The target is a ubiquitin-like domain-containing protein from Bacillota, and the sequence used here may be a single domain of it. Its binding site spans several strands and their neighbouring loops, mixing nonpolar side chains with acidic and other polar ones.

The target sequence is: MNEKMSINIEIPGINTTHNFLVPSDMSVSKITVLVLQTLMEEYPDAQGSKNENHMLIQESTGKALVQNCGLKQLGIVNGETLLLV

The starting binder is an antibody Fv: VH: DVQLQESGPSLVKPSQTLSLTCSVTGDSISSRRWSWIRKFPGNRLEYMGYVDSSGQSQYNPSLKSRISITRDTSKNQYYLDLNSVTTEDTATYYCANRYGIYWGQGTLVTVSA VL: DIVLTQSPATLSVTPGNSVSLSCRASQSAGVMFHWYQQKSHESPRLLIKYIFQLESGIPSRFSGSGSGTDFTLSINSVETEDFGMYFCQQIRPQKTTFGGGTKLEIK

Co-folded model of the target and the binder:
């Protein structure tokens, strides 16, 4: 059974925060796609978001997360806040 | 559109508490992080701290012993209290969201006997 | 603490010329790094966010670059409205800091 992690994803551009439960080995790129799909369903007026290059940032360090790594590999812990920009 | 407006006294005596209010319109204060920043004479900016969406606050360590940032979600306002002020606390005080997208116009507070 | 050092302190330029403003961090600032403009008697105005992203409504003559400890704000073909103070900022939950500023003035 794959270990799962609870994370808070804050989207400063549209002033919202969502909690996601994701496999700890899911890549940052896949998490980004999942979150963007969720945003398009809930916030259809978020123009331009779908086709832009986005990054996840670990708030505590200010570092952009490496796209092909899982959150556990990057040292992200349960309950952390990541920024999608 | 989100708008922030500072209010409070323009003159405070040394040793008193400086108390300011930020009124927010166009957004709920419970959905974001809200900050206080000050600008000293000579153009130095100092980040003072913020209150988060759960009502918890984080403070600049240099101010932690005398600062309080609180909110009232029913009034859509958040507040700065700075205790035991000295003339070195004379500055223009700004409210802003955490990421610096929205700023109030700023209010000059002079600390003088 | 991450100390931000801006240079030069003052930059004199003739309108139409291009300039670069430097901000150096005492340790890696990551990507939570912004640039602000502040004109006399105004609030700071966000220009560039996350090192290189242009804020909505900011002219395309402004751009940002850098990584790690060295960051640059570039203004291509300076206009008279661009004169004023420029500040860099790094953001952390525990402590957010600003640079000391660069004054851009007419030559």
């Amino acid at each position: 059974m794959n270990e799962k992690m609870s994370i808070n994803i804050e989207i400063p551009g549209i002033n919202t925060t969502h909690n996601f439960l994701v496999p700890s080995d899911m890549s940052v790129s896949k998490i980004t796609v999942l979150v963007l799909q969720t945003l398009m369903e809930e916030y259809p007026d978020a123009q331009g978001s779908k086709n832009e290059n986005h990054m996840l940032i670990q708030e505590s360090t200010g570092k952009a997360l490496v796209q092909n790594c899982g959150l556990k590999q990057l040292g992200i812990v349960n309950g952390e806040t990541l920024l999608l920009v | 559109d989100v708008q922030l407006q500072e209010s409070g006294p323009s003159l405070v005596k040394p040793s008193q508490t400086l108390s300011l209010t930020c009124s927010v319109t166009g957004d709920s204060i419970s959905s974001r992080r809200w900050s206080w920043i000050r600008k000293f004479p000579g153009n130095r900016l100092e980040y003072m701290g913020y209150v988060d969406s759960s009502g918890q606050s984080q403070y600049n360590p240099s101010l932690k012993s005398r600062i309080s940032i609180t909110r009232d979600t029913s009034k859509n306002q958040y507040y700065l209290d700075l205790n035991s002020v000295t003339t070195e606390d004379t500055a223009t005080y700004y409210c802003a969201n955490r990421y610096g997208i929205y700023w109030g116009q700023g209010t000059l507070v002079t600390v003088s006997a | 603490d991450i100390v931000l050092t801006q240079s030069p302190a003052t930059l004199s330029v003739t309108p139409g010329n291009s300039v670069s403003l430097s901000c150096r961090a005492s340790q890696s600032a990551g990507v939570m790094f912004h640039w602000y403009q502040q004109k006399s008697h105004e609030s700071p105005r966000l220009l560039i966010k996350y090192i290189f992203q242009l804020e909505s409504g900011i002219p395309s003559r402004f751009s940002g670059s850098g990584s790690g400890t060295d960051f640059t704000l570039s203004i291509n073909s300076v206009e008279t409205e661009d004169f004023g103070m420029y500040f860099c900022q790094q953001i952390r939950p525990q402590k957010t800091t600003f640079g000391g500023g660069t004054k851009l003035e007419i030559k």

Residues are numbered sequentially along each chain, not by an antibody scheme. Every structure and binding effect described here is a computational prediction, not a measurement.

In the starting model, heavy-chain Arg33 forms salt bridges with target Glu10 and Glu59, Tyr99 hydrogen-bonds to target Glu10, and Arg32 to target Asn15. Light-chain Val31, Met32 and Tyr50 gather around target Ile57, while Arg92 and Pro93 meet the target loop carrying Glu59 and Thr61. Each variant is built on, and compared with, the best design so far, initially this one.

Heavy-chain R32S with light-chain Y50A/P93H has a strongly negative predicted effect. Previously, Arg32 bonded to target Asn15, Tyr50 covered target Ile57 and Val85, and Pro93 rested on target Glu59. The variant has no reliably modelled pose, so its contacts are unknown and no single swap can be blamed.

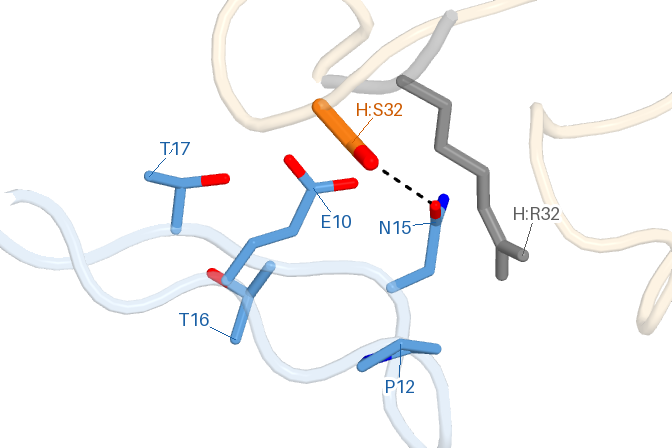
Heavy-chain R32S near target Asn15 and Thr16, with the old side chain gray, the new one orange and target residues blue. Each close-up shows one of several predicted models, with close polar atoms joined by dashes; a bond that most other predictions lack is treated as absent in the text.

For light-chain V31I/Y50H/P93W, the predicted effect is also strongly negative. Val31 in CDR-L1 had touched target Met55, Ile57 and Ala64, its backbone hydrogen-bonded to that of target Gly62. Altering it alongside Tyr50 and Pro93 may spoil the fit on this largely nonpolar surface, but the pose is too uncertain to tell.

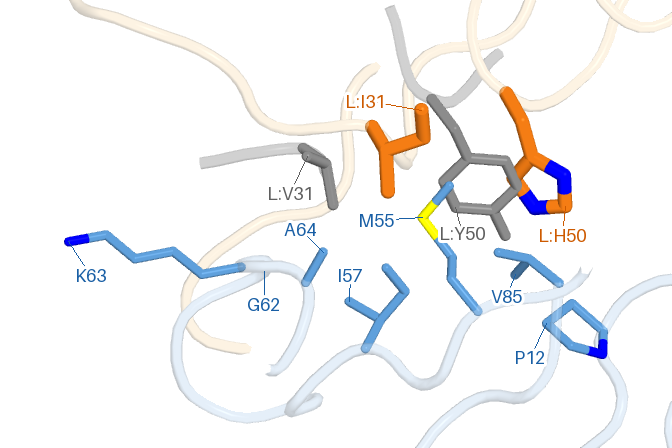
Light-chain V31I/Y50H with target Met55, Ile57, Gly62 and Val85.

Light-chain G30L alone has a large negative predicted effect. Gly30 only grazes target Gly62, yet with leucine no dependable pose emerges. CDR-L1 may lack room for a side chain here, or may need a backbone conformation that glycine adopts most easily.

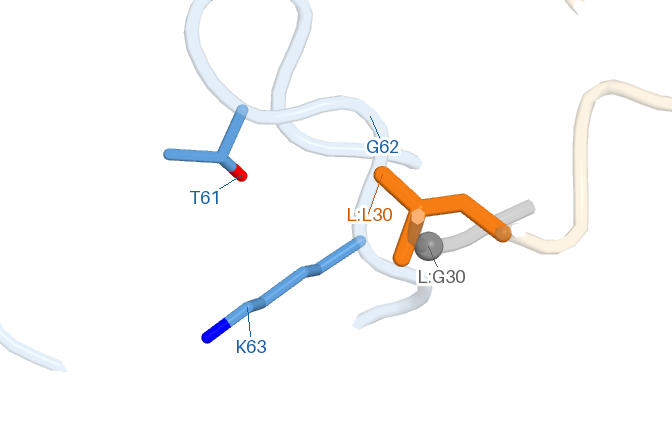
Light-chain G30L beside target Thr61, Gly62 and Lys63.

The predicted effect of light-chain M32L is neutral. Leucine lies against target Ile57, Gly62 and Leu83 just as methionine did, as befits a nonpolar residue of similar size. Elsewhere, heavy-chain Arg32 gains contact with target Thr16 and the Asn15 backbone, while light-chain Val31 leaves target Met55. The swap is not adopted here.

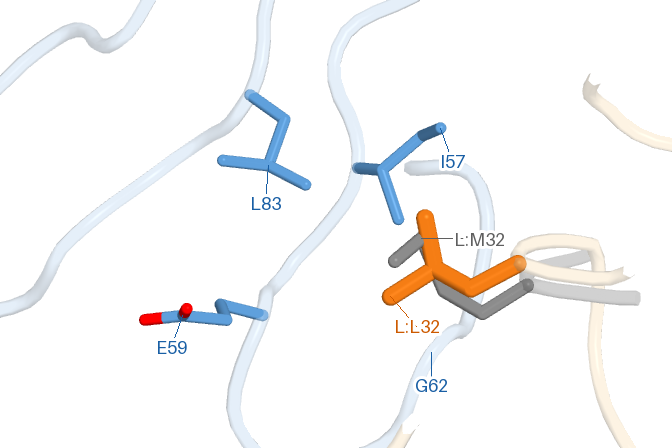
Light-chain M32L among target Ile57, Glu59, Gly62 and Leu83.

Heavy-chain R33K, in CDR-H1, has a positive predicted effect. Lysine retains arginine's salt bridges to target Glu10 and Glu59, so the contacts do not explain the gain, although its more compact charged group may fit better between the carboxylates. This variant becomes the best design so far.

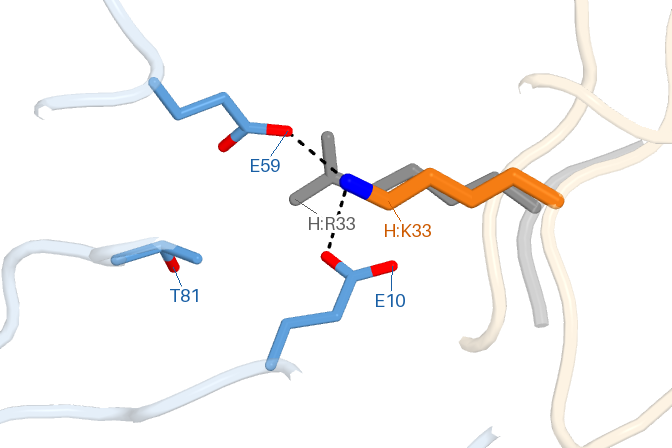
Heavy-chain R33K with target Glu10 and Glu59.

With light-chain M32L/I51A/R92L, the predicted effect is positive, and all three swaps are carried forward. Leu32 keeps target Ile57 and Gly62 but trades Leu83 for Glu59. Position 51 makes no persistent target contact before or after. In CDR-L3, Leu92 still lies against target Thr61, without arginine's hydrogen bond to its backbone, which suggests that the bond is dispensable. M32L was neutral in the starting design, but the credit within this combination cannot be assigned.

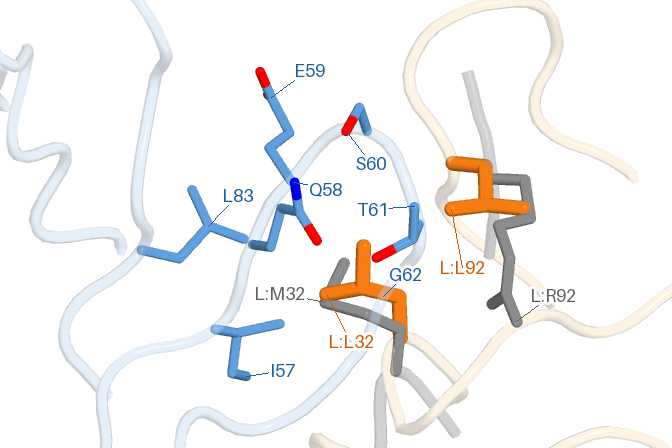
Light-chain M32L/R92L with target Ile57, Glu59, Thr61 and Gly62.

Light-chain L32F gives a negative predicted effect. Phenylalanine preserves leucine's contacts with target Ile57, Glu59 and Gly62 and also reaches Leu83. More contact is therefore not necessarily better: a rigid ring may fit this space less comfortably than leucine or methionine.

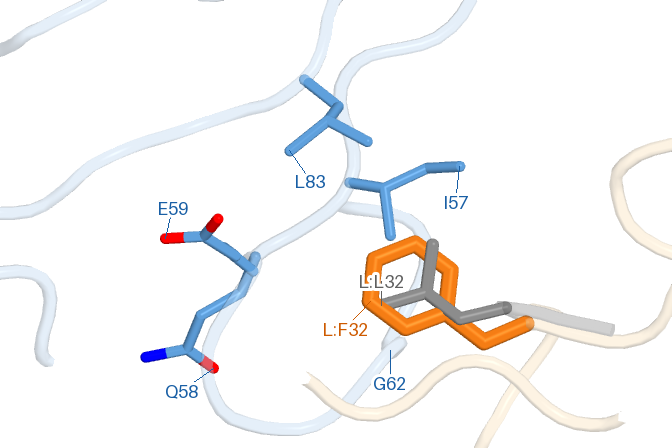
Light-chain L32F among target Ile57, Glu59, Gly62 and Leu83.

Combining heavy-chain K33T/Y99K with light-chain V31T produces a strongly negative predicted effect. Thr33 loses the salt bridge to target Glu10 and merely brushes Asn15. Lys99 in CDR-H3 stays on target Pro12 and bonds to its backbone, but gives up tyrosine's hydrogen bond and packing with Glu10. Thr31 adds a hydrogen bond to target Gly62 while losing Met55 and Ile57, and light-chain Phe52 also leaves Met55. The new polar contacts apparently cannot offset the losses around Glu10 and the nonpolar patch, though the swaps' shares are unknown.

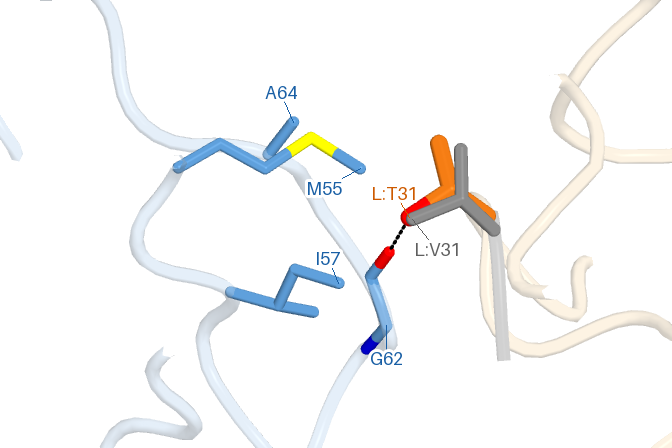
Light-chain V31T with target Met55, Ile57 and Gly62.

For light-chain V31L, the predicted effect is negative. Leucine keeps the backbone bond to target Gly62 and the contact with Met55, but no longer touches Ile57. Valine's short, branched, nonpolar shape seems to matter more than hydrophobicity alone.

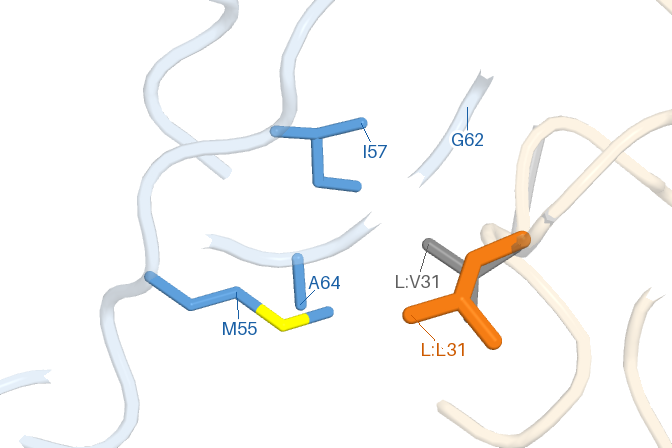
Light-chain V31L with target Met55, Ile57, Gly62 and Ala64.

Light-chain S28T is predicted to be neutral and is not kept. Serine only skims target Thr61, and threonine makes no lasting contact, consistent with a position at the edge of the interface.

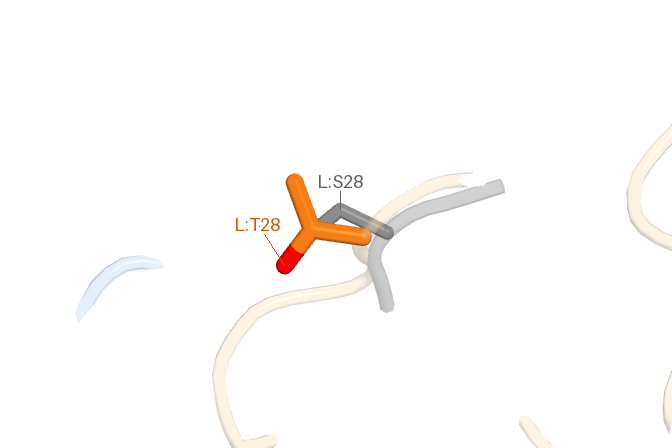
Light-chain S28T, with no target residue near enough to be drawn.

A negative predicted effect follows light-chain L92N. Leucine lay against target Thr61, whereas asparagine has no stable target contact. Leucine and the original arginine both offer hydrocarbon surface to the threonine, which the short, polar asparagine probably cannot match.

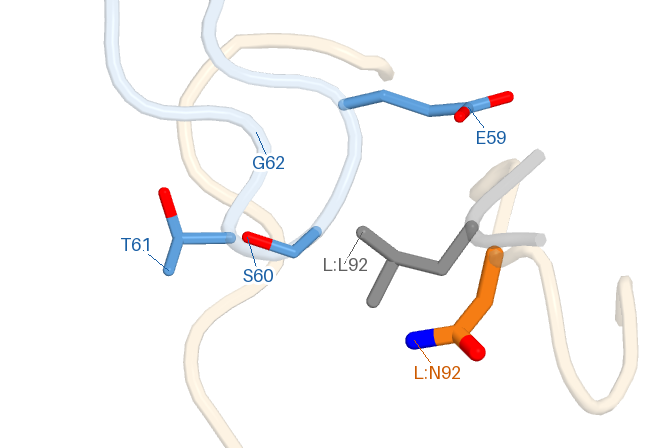
Light-chain L92N near target Ser60, Thr61 and Gly62.

Light-chain G30P has a strongly negative predicted effect. Glycine lightly touched target Thr61, Gly62 and Lys63, while proline presses on Gly62. Heavy-chain Tyr99 gains a hydrogen bond to target Glu59, but light-chain Leu32 loses Glu59 and Phe52 loses target Met55. Together with G30L, this suggests that glycine's small size or backbone freedom lets the surrounding residues settle into place.

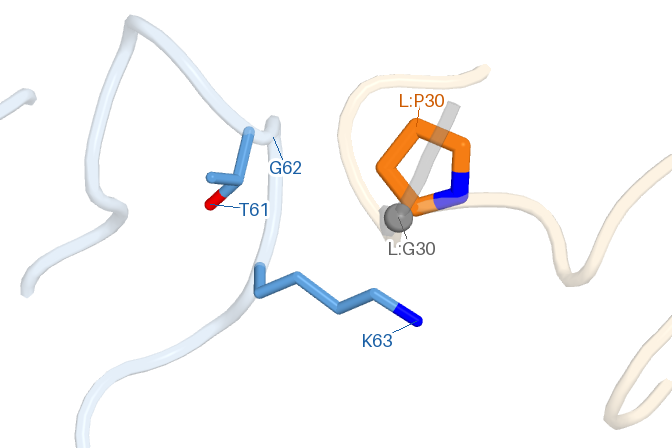
Light-chain G30P beside target Thr61, Gly62 and Lys63.

When heavy-chain R32N joins light-chain V31T/Y50D, the predicted effect is strongly negative. Arg32 had bonded to the backbone of target Ile14 and Asn15, Val31 had covered target Met55 and Ile57, and Tyr50 had spanned target Pro12, Ile57 and Val85. No trustworthy pose is obtained. Bringing a hydroxyl and a carboxylate to a nonpolar patch is a plausible but unconfirmed cause.

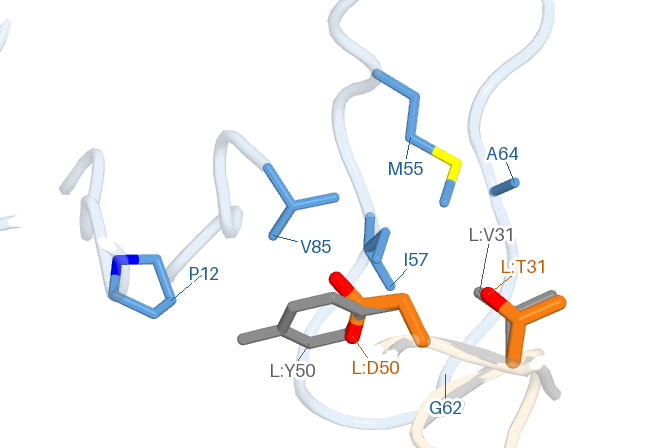
Light-chain V31T/Y50D, laid onto the earlier design's pose, with target Met55, Ile57 and Val85.

Heavy-chain R32G with light-chain Y50M/P93R likewise has a large negative predicted effect. Gly32 gives up the backbone bonds to target Ile14 and Asn15 and hardly reaches the latter. Met50 retains target Ile57 and Val85 but loses Pro12, and Arg93 lies on target Ser60 where proline lay on Glu59. Losing the broad aromatic ring or proline's constraint on CDR-L3 could matter, but neither is isolated.

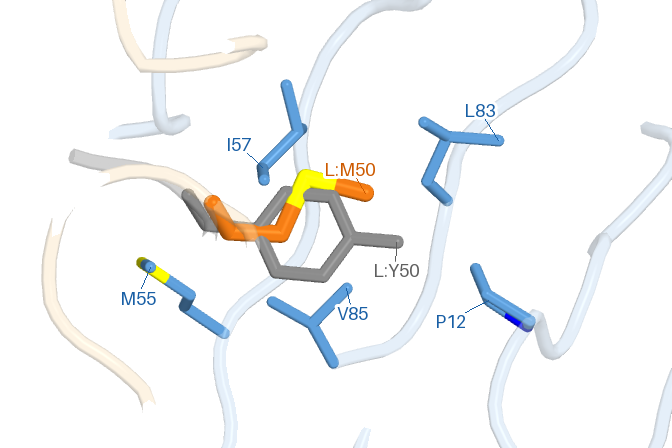
Light-chain Y50M with target Pro12, Ile57 and Val85.

For heavy-chain R32G/S53Y with light-chain A29V, the predicted effect is positive, and the swaps are kept. Gly32 again sheds arginine's hydrogen bonds, but neighbouring heavy-chain Ser31 now bonds to the backbone of target Asn15, possibly compensating. Heavy-chain position 53 has no steady target contact as serine or tyrosine, and light-chain Val29, like alanine, only grazes target Thr61 and Gly62. The contacts do not reveal which swap helps. Arg32 is evidently replaceable, however, which points to the light-chain swaps as the likelier problem in the preceding variant.

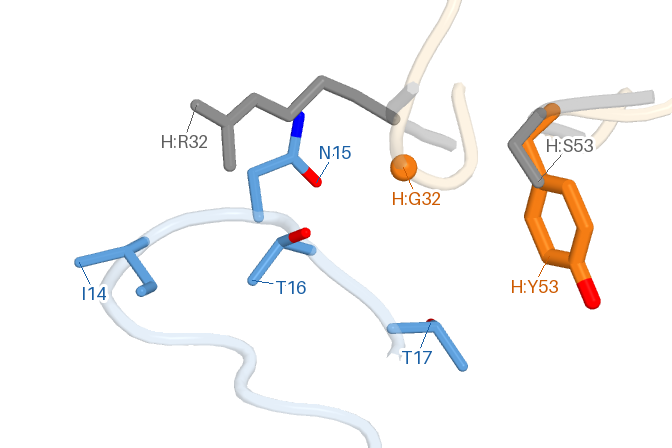
Heavy-chain R32G/S53Y near target Ile14, Asn15 and Thr16.

This variant is the best overall, carrying heavy-chain R32G/R33K/S53Y and light-chain A29V/M32L/I51A/R92L. Its predicted binding is far better than that of the start, and its interface is modelled with confidence.

The final sequence is: VH: DVQLQESGPSLVKPSQTLSLTCSVTGDSISSGKWSWIRKFPGNRLEYMGYVDYSGQSQYNPSLKSRISITRDTSKNQYYLDLNSVTTEDTATYYCANRYGIYWGQGTLVTVSA VL: DIVLTQSPATLSVTPGNSVSLSCRASQSVGVLFHWYQQKSHESPRLLIKYAFQLESGIPSRFSGSGSGTDFTLSINSVETEDFGMYFCQQILPQKTTFGGGTKLEIK

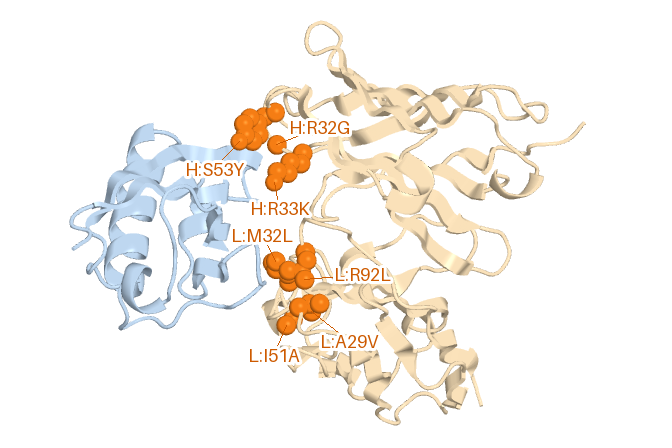
The final complex, with the target pale blue, the binder pale orange and side chains that differ from the start as orange spheres.

The predictions favor a binder that pairs charge complementarity with closely fitted nonpolar packing. Target Glu10 and Glu59 are met by a positive side chain at heavy-chain 33, preferably lysine, with heavy-chain Tyr99 bonding to Glu10 and covering Pro12. Target Asn15 can be served by hydrogen bonds from heavy-chain Asp27 and Ser31, without Arg32. Around target Met55, Ile57 and Val85, the favored light-chain residues are a compact Val31, backbone-bonded to target Gly62, leucine or methionine at 32, and the aromatic Tyr50 and Phe52. Against target Thr61 and Glu59, the models favor light-chain Leu92 and retain Pro93, although Pro93 and Tyr50 were only changed in combinations. In the light chain, the predictions argue against replacing Gly30, enlarging Val31, putting an aromatic ring at 32 or placing a short polar residue at 92.